The surface this binder covers on bacterial ferredoxin, a small iron-sulfur electron carrier, is made of short helices and cysteine-bearing loops, with acidic and nonpolar side chains side by side.

Target sequence: MTHVVTDNCIKCKYTDCVEVCPVDCFHEGPNFLAIDPAECIDCTLCVEVCPAHAIFEEDELPPDQGHFLAINADLASRWPVLDHILDAPPDADDWNGIANKLEYLDRGEAEHAAPADAKPHDITMKQS

Starting binder, a 79-residue helical minibinder: SLEDEEAIKEFNEVIKKFEKIVSKVRKGDGKLSKKEIRRIVREFKELMRRVKKKVSKRSYRKLKMKIMVFMLELKKVLD

This is the structural model for those sequences.
């Protein structure tokens, strides 16, 4: 089982969860964080520290957030690992609690990681 | 390998130290603050990063499972 970053993280990206992840399973996008389900050890500490309350254990994922399971797996496969806490965007608090932010999710390519935006071992990845 | 075994030994010594701390807190019916939990996790992050460089992928996977078990115990003392 794994954990899932959901809608409220979009445009908030507080990154407190990264600080408490012992295996560095969080991957950084422009306005979102994604959990690599293959690396997650299901310890739930990230749930406790997220200011946006955006992270759920897979079995406790709200019904209207189910699509984030696949979104996390996909984005984590493309985005670089984040291993330290960052300052949140200046307007994060304005976005915290706003529902239905999926249209604002910047899936940007590792986004823009030109030759390296896919998996780490696939260096022949095409440019955008 | 000897390097693999030494890294695993270091890992086991660190995890045993923290298991002892958590056990003592639980026996006293106590809790650890979130600040104390973050410090423990930070030590494990650094340990896992060092160990990842020194051990096989198979050994690293086994150590991840040991961390998982420990983190479940740590959660029981979370304030």
């Amino acid at each position: 089982m794994t954990h899932v970053v959901t809608d409220n993280c979009i445009k908030c990206k507080y990154t407190d969860c990264v600080e408490v992840c012992p295996v560095d399973c969080f991957h950084e996008g422009p306005n979102f964080l994604a959990i690599d389900p293959a690396e997650c050890i299901d310890c739930t500490l990230c749930v406790e520290v997220c200011p946006a309350h955006a992270i759920f254990e897979e079995d406790e994922l709200p019904p209207d957030q189910g699509h984030f399971l696949a979104i996390n797996a996909d984005l984590a496969s493309r985005w670089p690992v984040l291993d330290h806490i960052l300052d949140a965007p200046p307007d994060a608090d304005d976005w915290n609690g706003i529902a239905n932010k999926l249209e604002y999710l910047d899936r940007g390519e590792a986004e823009h990681a030109a030759p390296a935006d896919a998996k780490p071992h696939d260096i022949t990845m095409k440019q955008s | 390998s000897l390097e693999d075994e030494e890294a695993i030994k270091e890992f086991n010594e660190v995890i045993k130290k923290f298991e002892k701390i958590v056990s003592k807190v639980r026996k006293g019916d106590g809790k650890l603050s979130k600040k104390e939990i973050r410090r423990i996790v930070r030590e494990f992050k650094e340990l896992m990063r060092r160990v990842k460089k020194k051990v096989s992928k198979r050994s690293y996977r086994k150590l991840k499972m040991k961390i998982m078990v420990f983190m479940l115990e740590l959660k029981k003392v979370l304030d």

All structures and changes in binding described here are computed predictions, not laboratory measurements. Each step mutates the baseline, the best binder so far, and is compared with it. At the outset, the binder has no reliably predicted position on the target.

Problem: What does R49M/M68F do to the starting binder?

Solution: It ranks lower. Helix 2 loses a positive charge and helix 3 gains an aromatic ring, but the binder's placement stays uncertain, so contacts cannot explain the result.

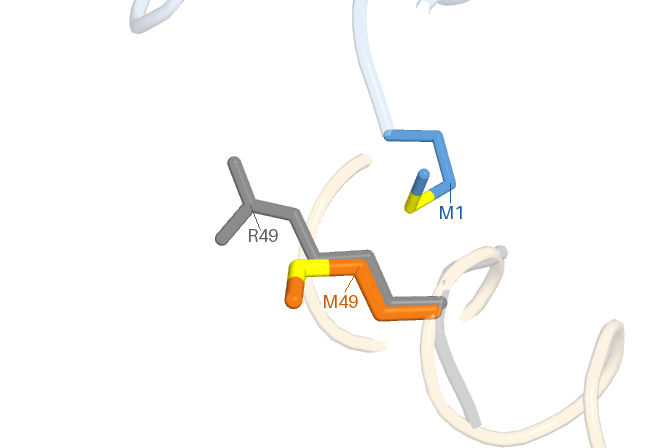
R49M near target Met1, with the old binder overlaid on the new pose; in close-ups the old side chain is gray, the new one orange and target residues blue. The close-ups each come from a single predicted structure, whose polar contacts are dashed; a bond that most other predictions lack is treated as absent in the text.

Problem: How does K45L/M71N fare?

Solution: It is computed to be unfavorable. Helix 2 becomes more nonpolar and helix 3 more polar, still without a dependable interface.

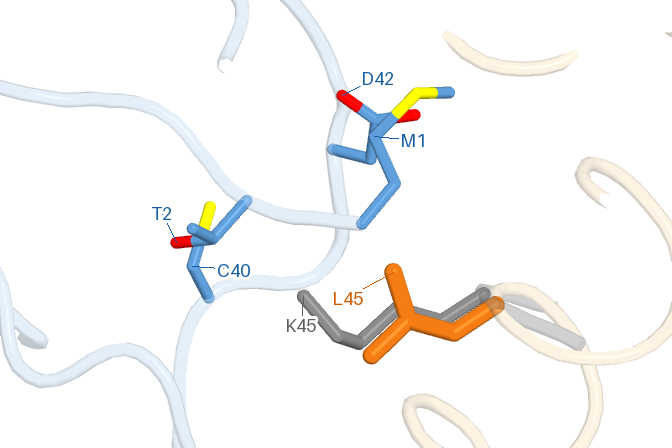
K45L near target Met1, Thr2, Cys40 and Asp42, with the old binder overlaid on the new pose.

Problem: What about R49M/M71K?

Solution: This pair ranks lower too. It effectively moves a positive charge from helix 2 to helix 3, and the docking remains unresolved.

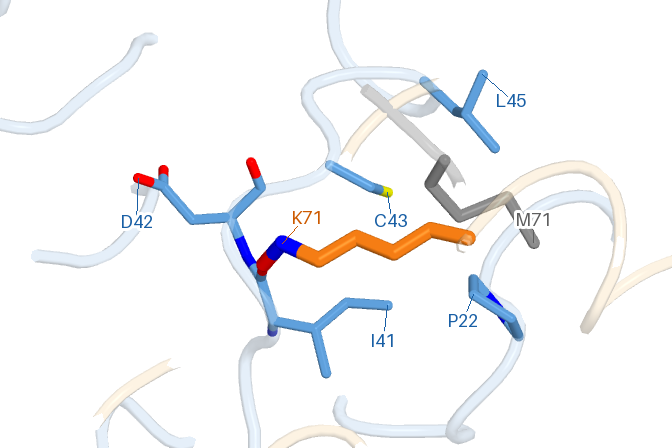
M71K with target Pro22, Ile41, Asp42, Cys43 and Leu45.

Problem: What follows from R38L/K64N/M68D/K75N?

Solution: The set is predicted to be harmful. Removing positive charges and adding a negative one may suit an acidic target poorly, but no trustworthy pose exists to check this. The starting binder remains the baseline.

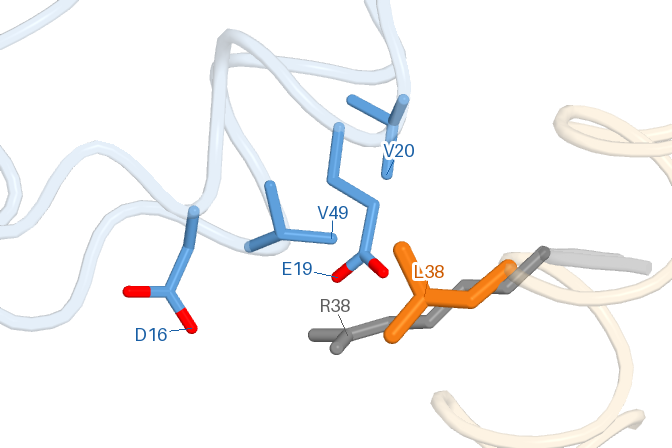
R38L with target Asp16, Glu19, Val20 and Val49.

Problem: What does K75L do on its own?

Solution: It ranks higher and becomes the baseline. The binder now takes up a defined position, with Leu75 of helix 3 against target Leu45 and Glu48. Leucine probably covers this partly nonpolar spot more comfortably than a charged lysine can.

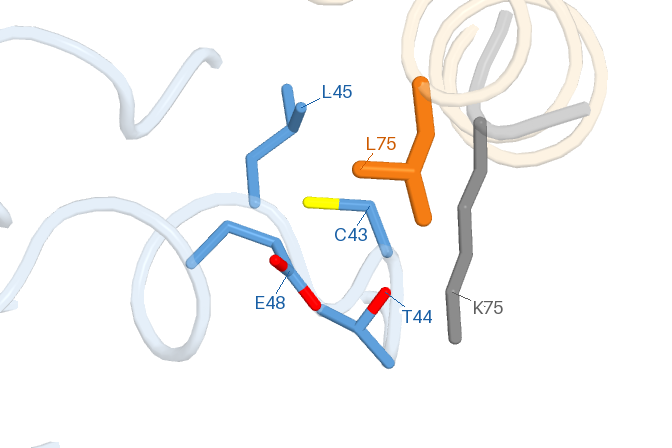
K75L with target Cys43, Thr44, Leu45 and Glu48.

Problem: How does K34L/M68R compare?

Solution: It is computed to be favorable, and both mutations are kept. In helix 2, Leu34 reaches target Val49, where lysine had no stable contact. In helix 3, Arg68 rests on target Ile41 as methionine did, and also hydrogen-bonds to its backbone. Elsewhere, binder Lys45 gains a hydrogen bond to the target Cys21 backbone, while binder Arg42 loses its salt bridge to target Glu19. Either mutation could account for the gain.

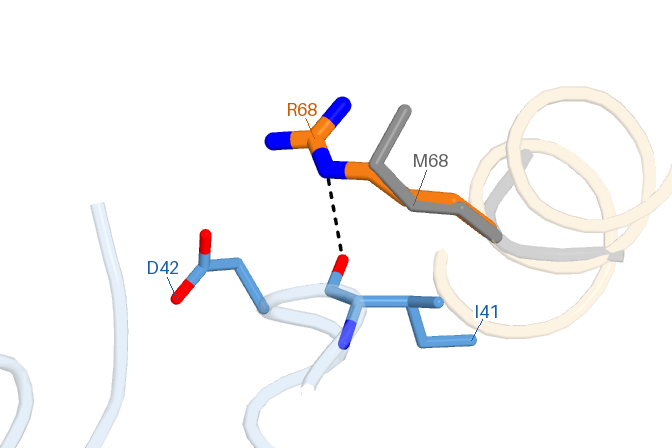
M68R with target Ile41 and Asp42.

Problem: What is the effect of K9R/R38L/M65K/L78F?

Solution: The set is predicted to be helpful and is carried forward. Binder Leu78, in the terminal loop, touched only target Glu48; Phe78 also spreads over target Leu45 and Val49. Leu38 gives up arginine's salt bridges to target Asp16 and Glu19 but still lies against Glu19. Binder positions 9 and 65 stay off the interface.

Binder Leu34, Val41 and Lys45 lose contacts with target Val49, Pro22 and Asp83, respectively. The ring's wider nonpolar coverage may outweigh these losses, though its effect is not isolated.

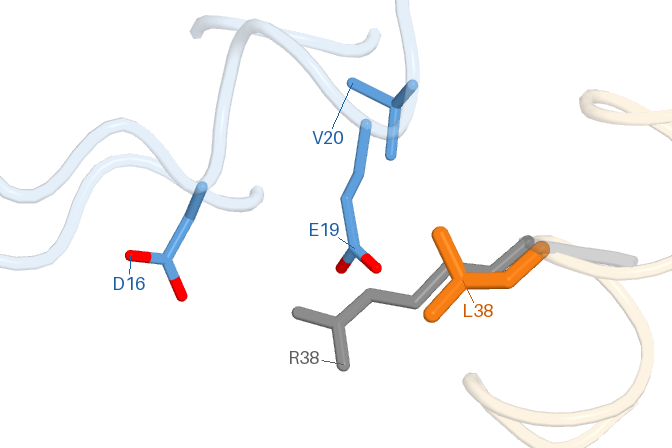
R38L with target Asp16, Glu19 and Val20.

Problem: Where does E5R/Y60R leave the design?

Solution: It ranks about level, so the baseline stands. Binder position 5 makes no lasting target contact. In helix 3, Arg60 replaces tyrosine's hydrogen bond to target Glu39 with a salt bridge, but binder Lys52 loses its own bridge to that glutamate. One partner may simply displace another, and added contacts with target Val20, Pro22 and Asp83 bring no net gain.

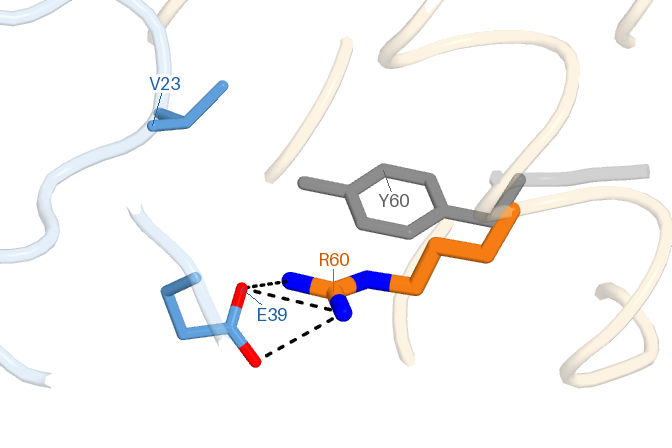
Y60R with target Val23 and Glu39.

Problem: What happens with F11L/V51A?

Solution: The design ranks higher and keeps both. These smaller side chains, in helices 1 and 2, engage the target no more than the originals, so contacts do not explain the gain. A shift in the binder's internal packing is possible.

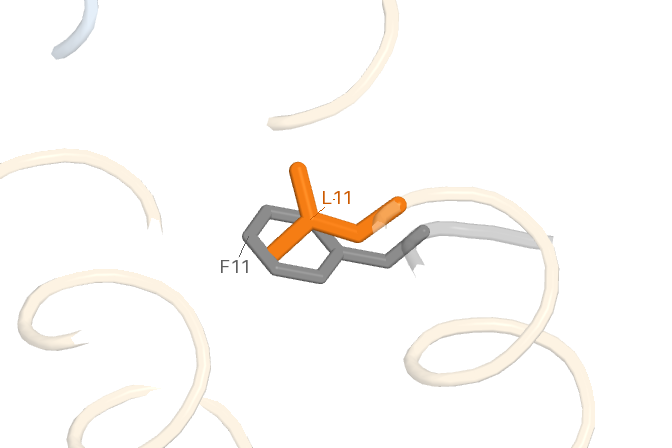
F11L, with no target residue close enough to be drawn.

Problem: How do the conservative swaps K45R/K64R turn out?

Solution: They are computed to be unfavorable and are dropped. In helix 2, Arg45 retains lysine's contacts with target Val18, Pro22 and Asp24, but trades a hydrogen bond to the Cys21 backbone for one to Asp83. In helix 3, Arg64 keeps the salt bridge to target Glu39 and adds backbone hydrogen bonds to Glu39 and Cys40, but leaves Val23. Lysine's slimmer tip may fit better at one or both sites.

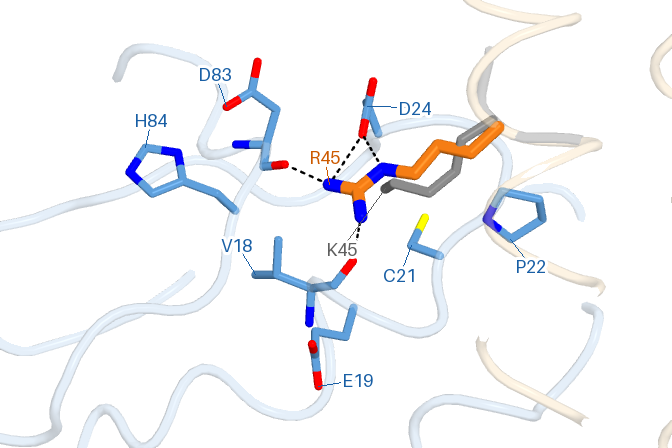
K45R with target Val18, Cys21, Pro22, Asp24 and Asp83.

Problem: What comes of L38Y/L72W?

Solution: The pair ranks lower and is set aside. Binder Tyr38 extends leucine's packing from target Glu19 to Val20, and binder Val41 regains target Pro22. Trp72, like leucine, only grazes target Asp42 and Cys43. The contacts offer no clear cause for the decline.

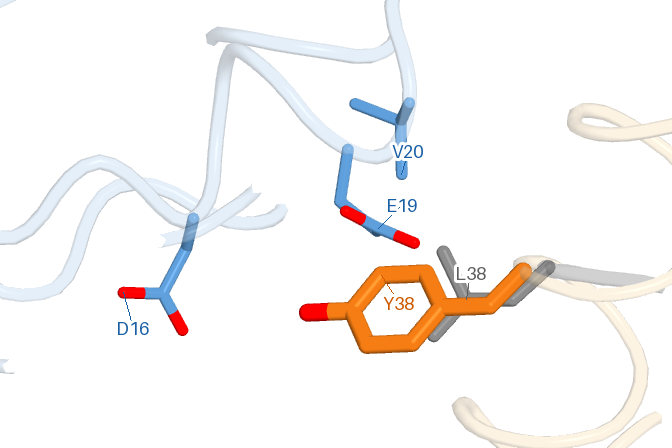
L38Y with target Asp16, Glu19 and Val20.

Problem: And L72I alone?

Solution: It is predicted to be harmless, with no gain either, and Leu72 stays. Isoleucine loses the faint contact with target Asp42 and Cys43, suggesting that this helix 3 contact contributes little.

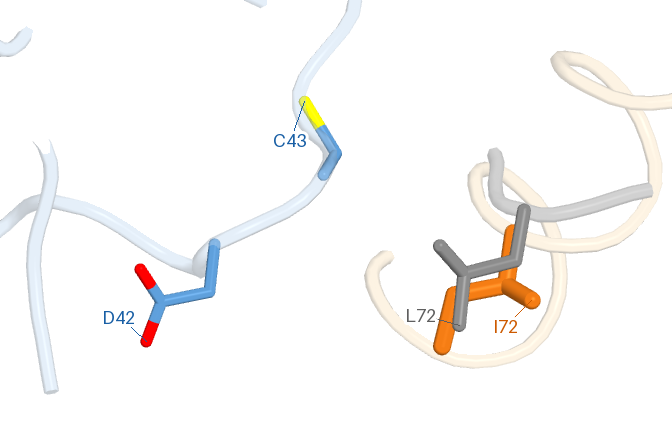
L72I with target Asp42 and Cys43.

Problem: What does L38Y/Y60D/L72V/L75T do?

Solution: It ranks far lower and is discarded. Binder Thr75 still meets target Leu45 but loses Thr44, which leucine covered. Asp60 and Val72 lose light contacts, and binder Lys64 loses its hydrogen bond to the target Ala38 backbone. Tyr38 adds a hydrogen bond to target Asp16 and packing on Val20. A smaller, polar residue at 75 and a negative charge near target Glu39 are both plausible causes.

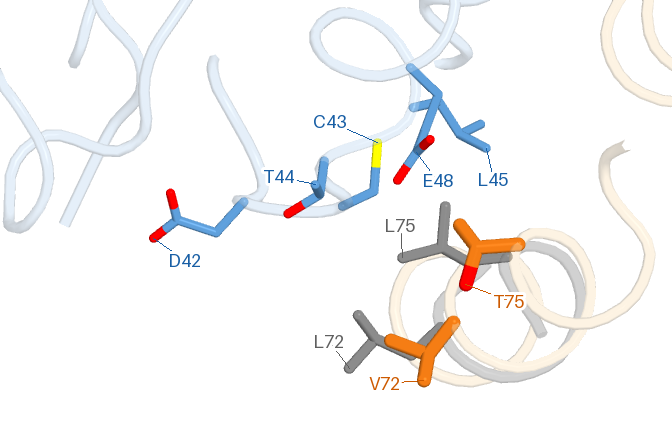
L75T and L72V with target Asp42, Cys43, Thr44, Leu45 and Glu48.

Problem: How does R68F/L75P perform?

Solution: It is predicted to be very harmful, and neither mutation is kept. Binder Phe68 still lies on target Ile41 but cannot donate arginine's hydrogen bond. Pro75 loses target Thr44 and Leu45, and proline may also distort helix 3. New packing from helix 2 onto target Glu19 and Pro22 does not compensate.

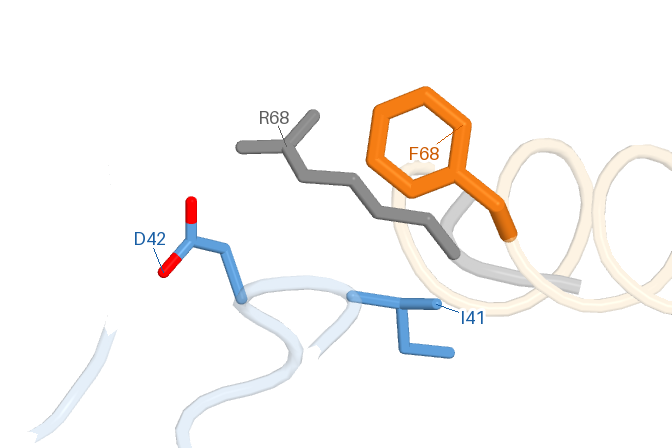
R68F with target Ile41 and Asp42.

Problem: What is the result of V41A/Y60H?

Solution: The design ranks much lower, leaving the baseline in place. Binder Ala41 still touches target Val20, while His60 loses tyrosine's slight contact with target Glu39. Binder Ile37 and Leu38 gain packing on target Leu45 and Val20, but binder Lys64 loses target Ala38 and Ile41, and binder Met71 loses target Cys43. The binder may be tilting toward helix 2 at the expense of helix 3.

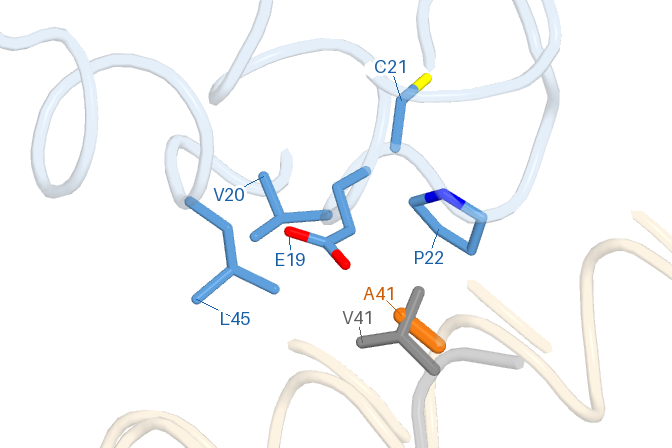
V41A with target Glu19, Val20, Cys21, Pro22 and Leu45.

Problem: What does R49A/F70I bring?

Solution: It is computed to be favorable and is adopted. Binder Ala49 gives up arginine's salt bridge to target Asp24 and its contacts with Asp83; position 70 stays off the interface. Binder Lys45 now hydrogen-bonds to the target Asp83 backbone and leans on Glu19, and binder Val41 regains target Pro22. Removing a neighboring positive charge may let Lys45 settle, though F70I could also contribute.

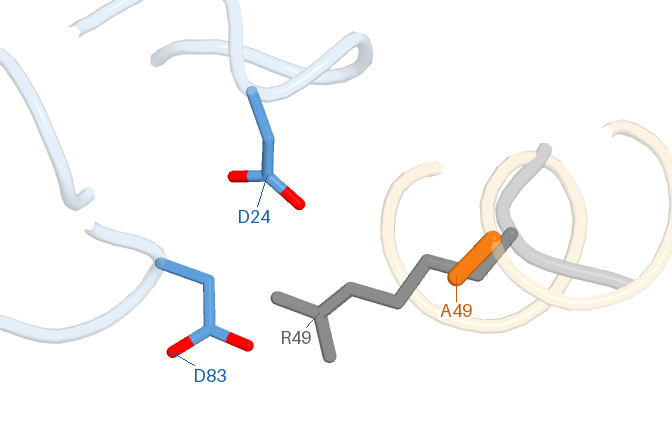
R49A with target Asp24 and Asp83.

This is the best design overall. It ranks far higher than the start and has a confidently predicted interface.

Final binder: SLEDEEAIRELNEVIKKFEKIVSKVRKGDGKLSLKEILRIVREFKELMARAKKKVSKRSYRKLKKKIRVIMLELLKVFD

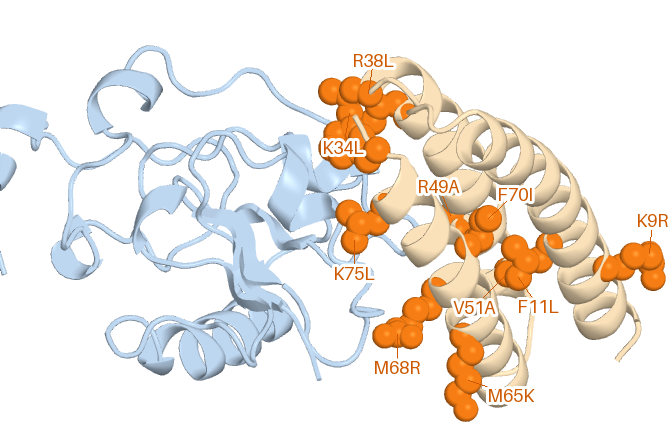
The final complex, with the target pale blue, the binder pale orange and side chains that differ from the start as orange spheres.

The predictions favor nonpolar cover on the target's Leu45 helix, supplied by binder Leu75 and Phe78; only Leu75 has its benefit shown by a single mutation. Around target Glu19, Val20, Pro22 and Cys43, they favor the medium-sized nonpolar residues Leu38, Val41, Ile67 and Met71 of the binder, with Leu72 playing a minor part.

They also favor well-placed positive side chains. Binder Lys45 pairs with target Asp24 and bonds to the backbone of Val18, Cys21 and Asp83. Binder Lys52 and Lys64 pair with target Glu39, while Lys64 and Arg68 bond to the target backbone at Ala38 and Ile41.

The changes to avoid, all judged in combination, are a polar residue or proline at binder position 75, alanine at 41 with histidine at 60, aromatics at both 38 and 72, and arginine at both 45 and 64. Extra salt bridges and hydrogen bonds do not by themselves improve predicted binding.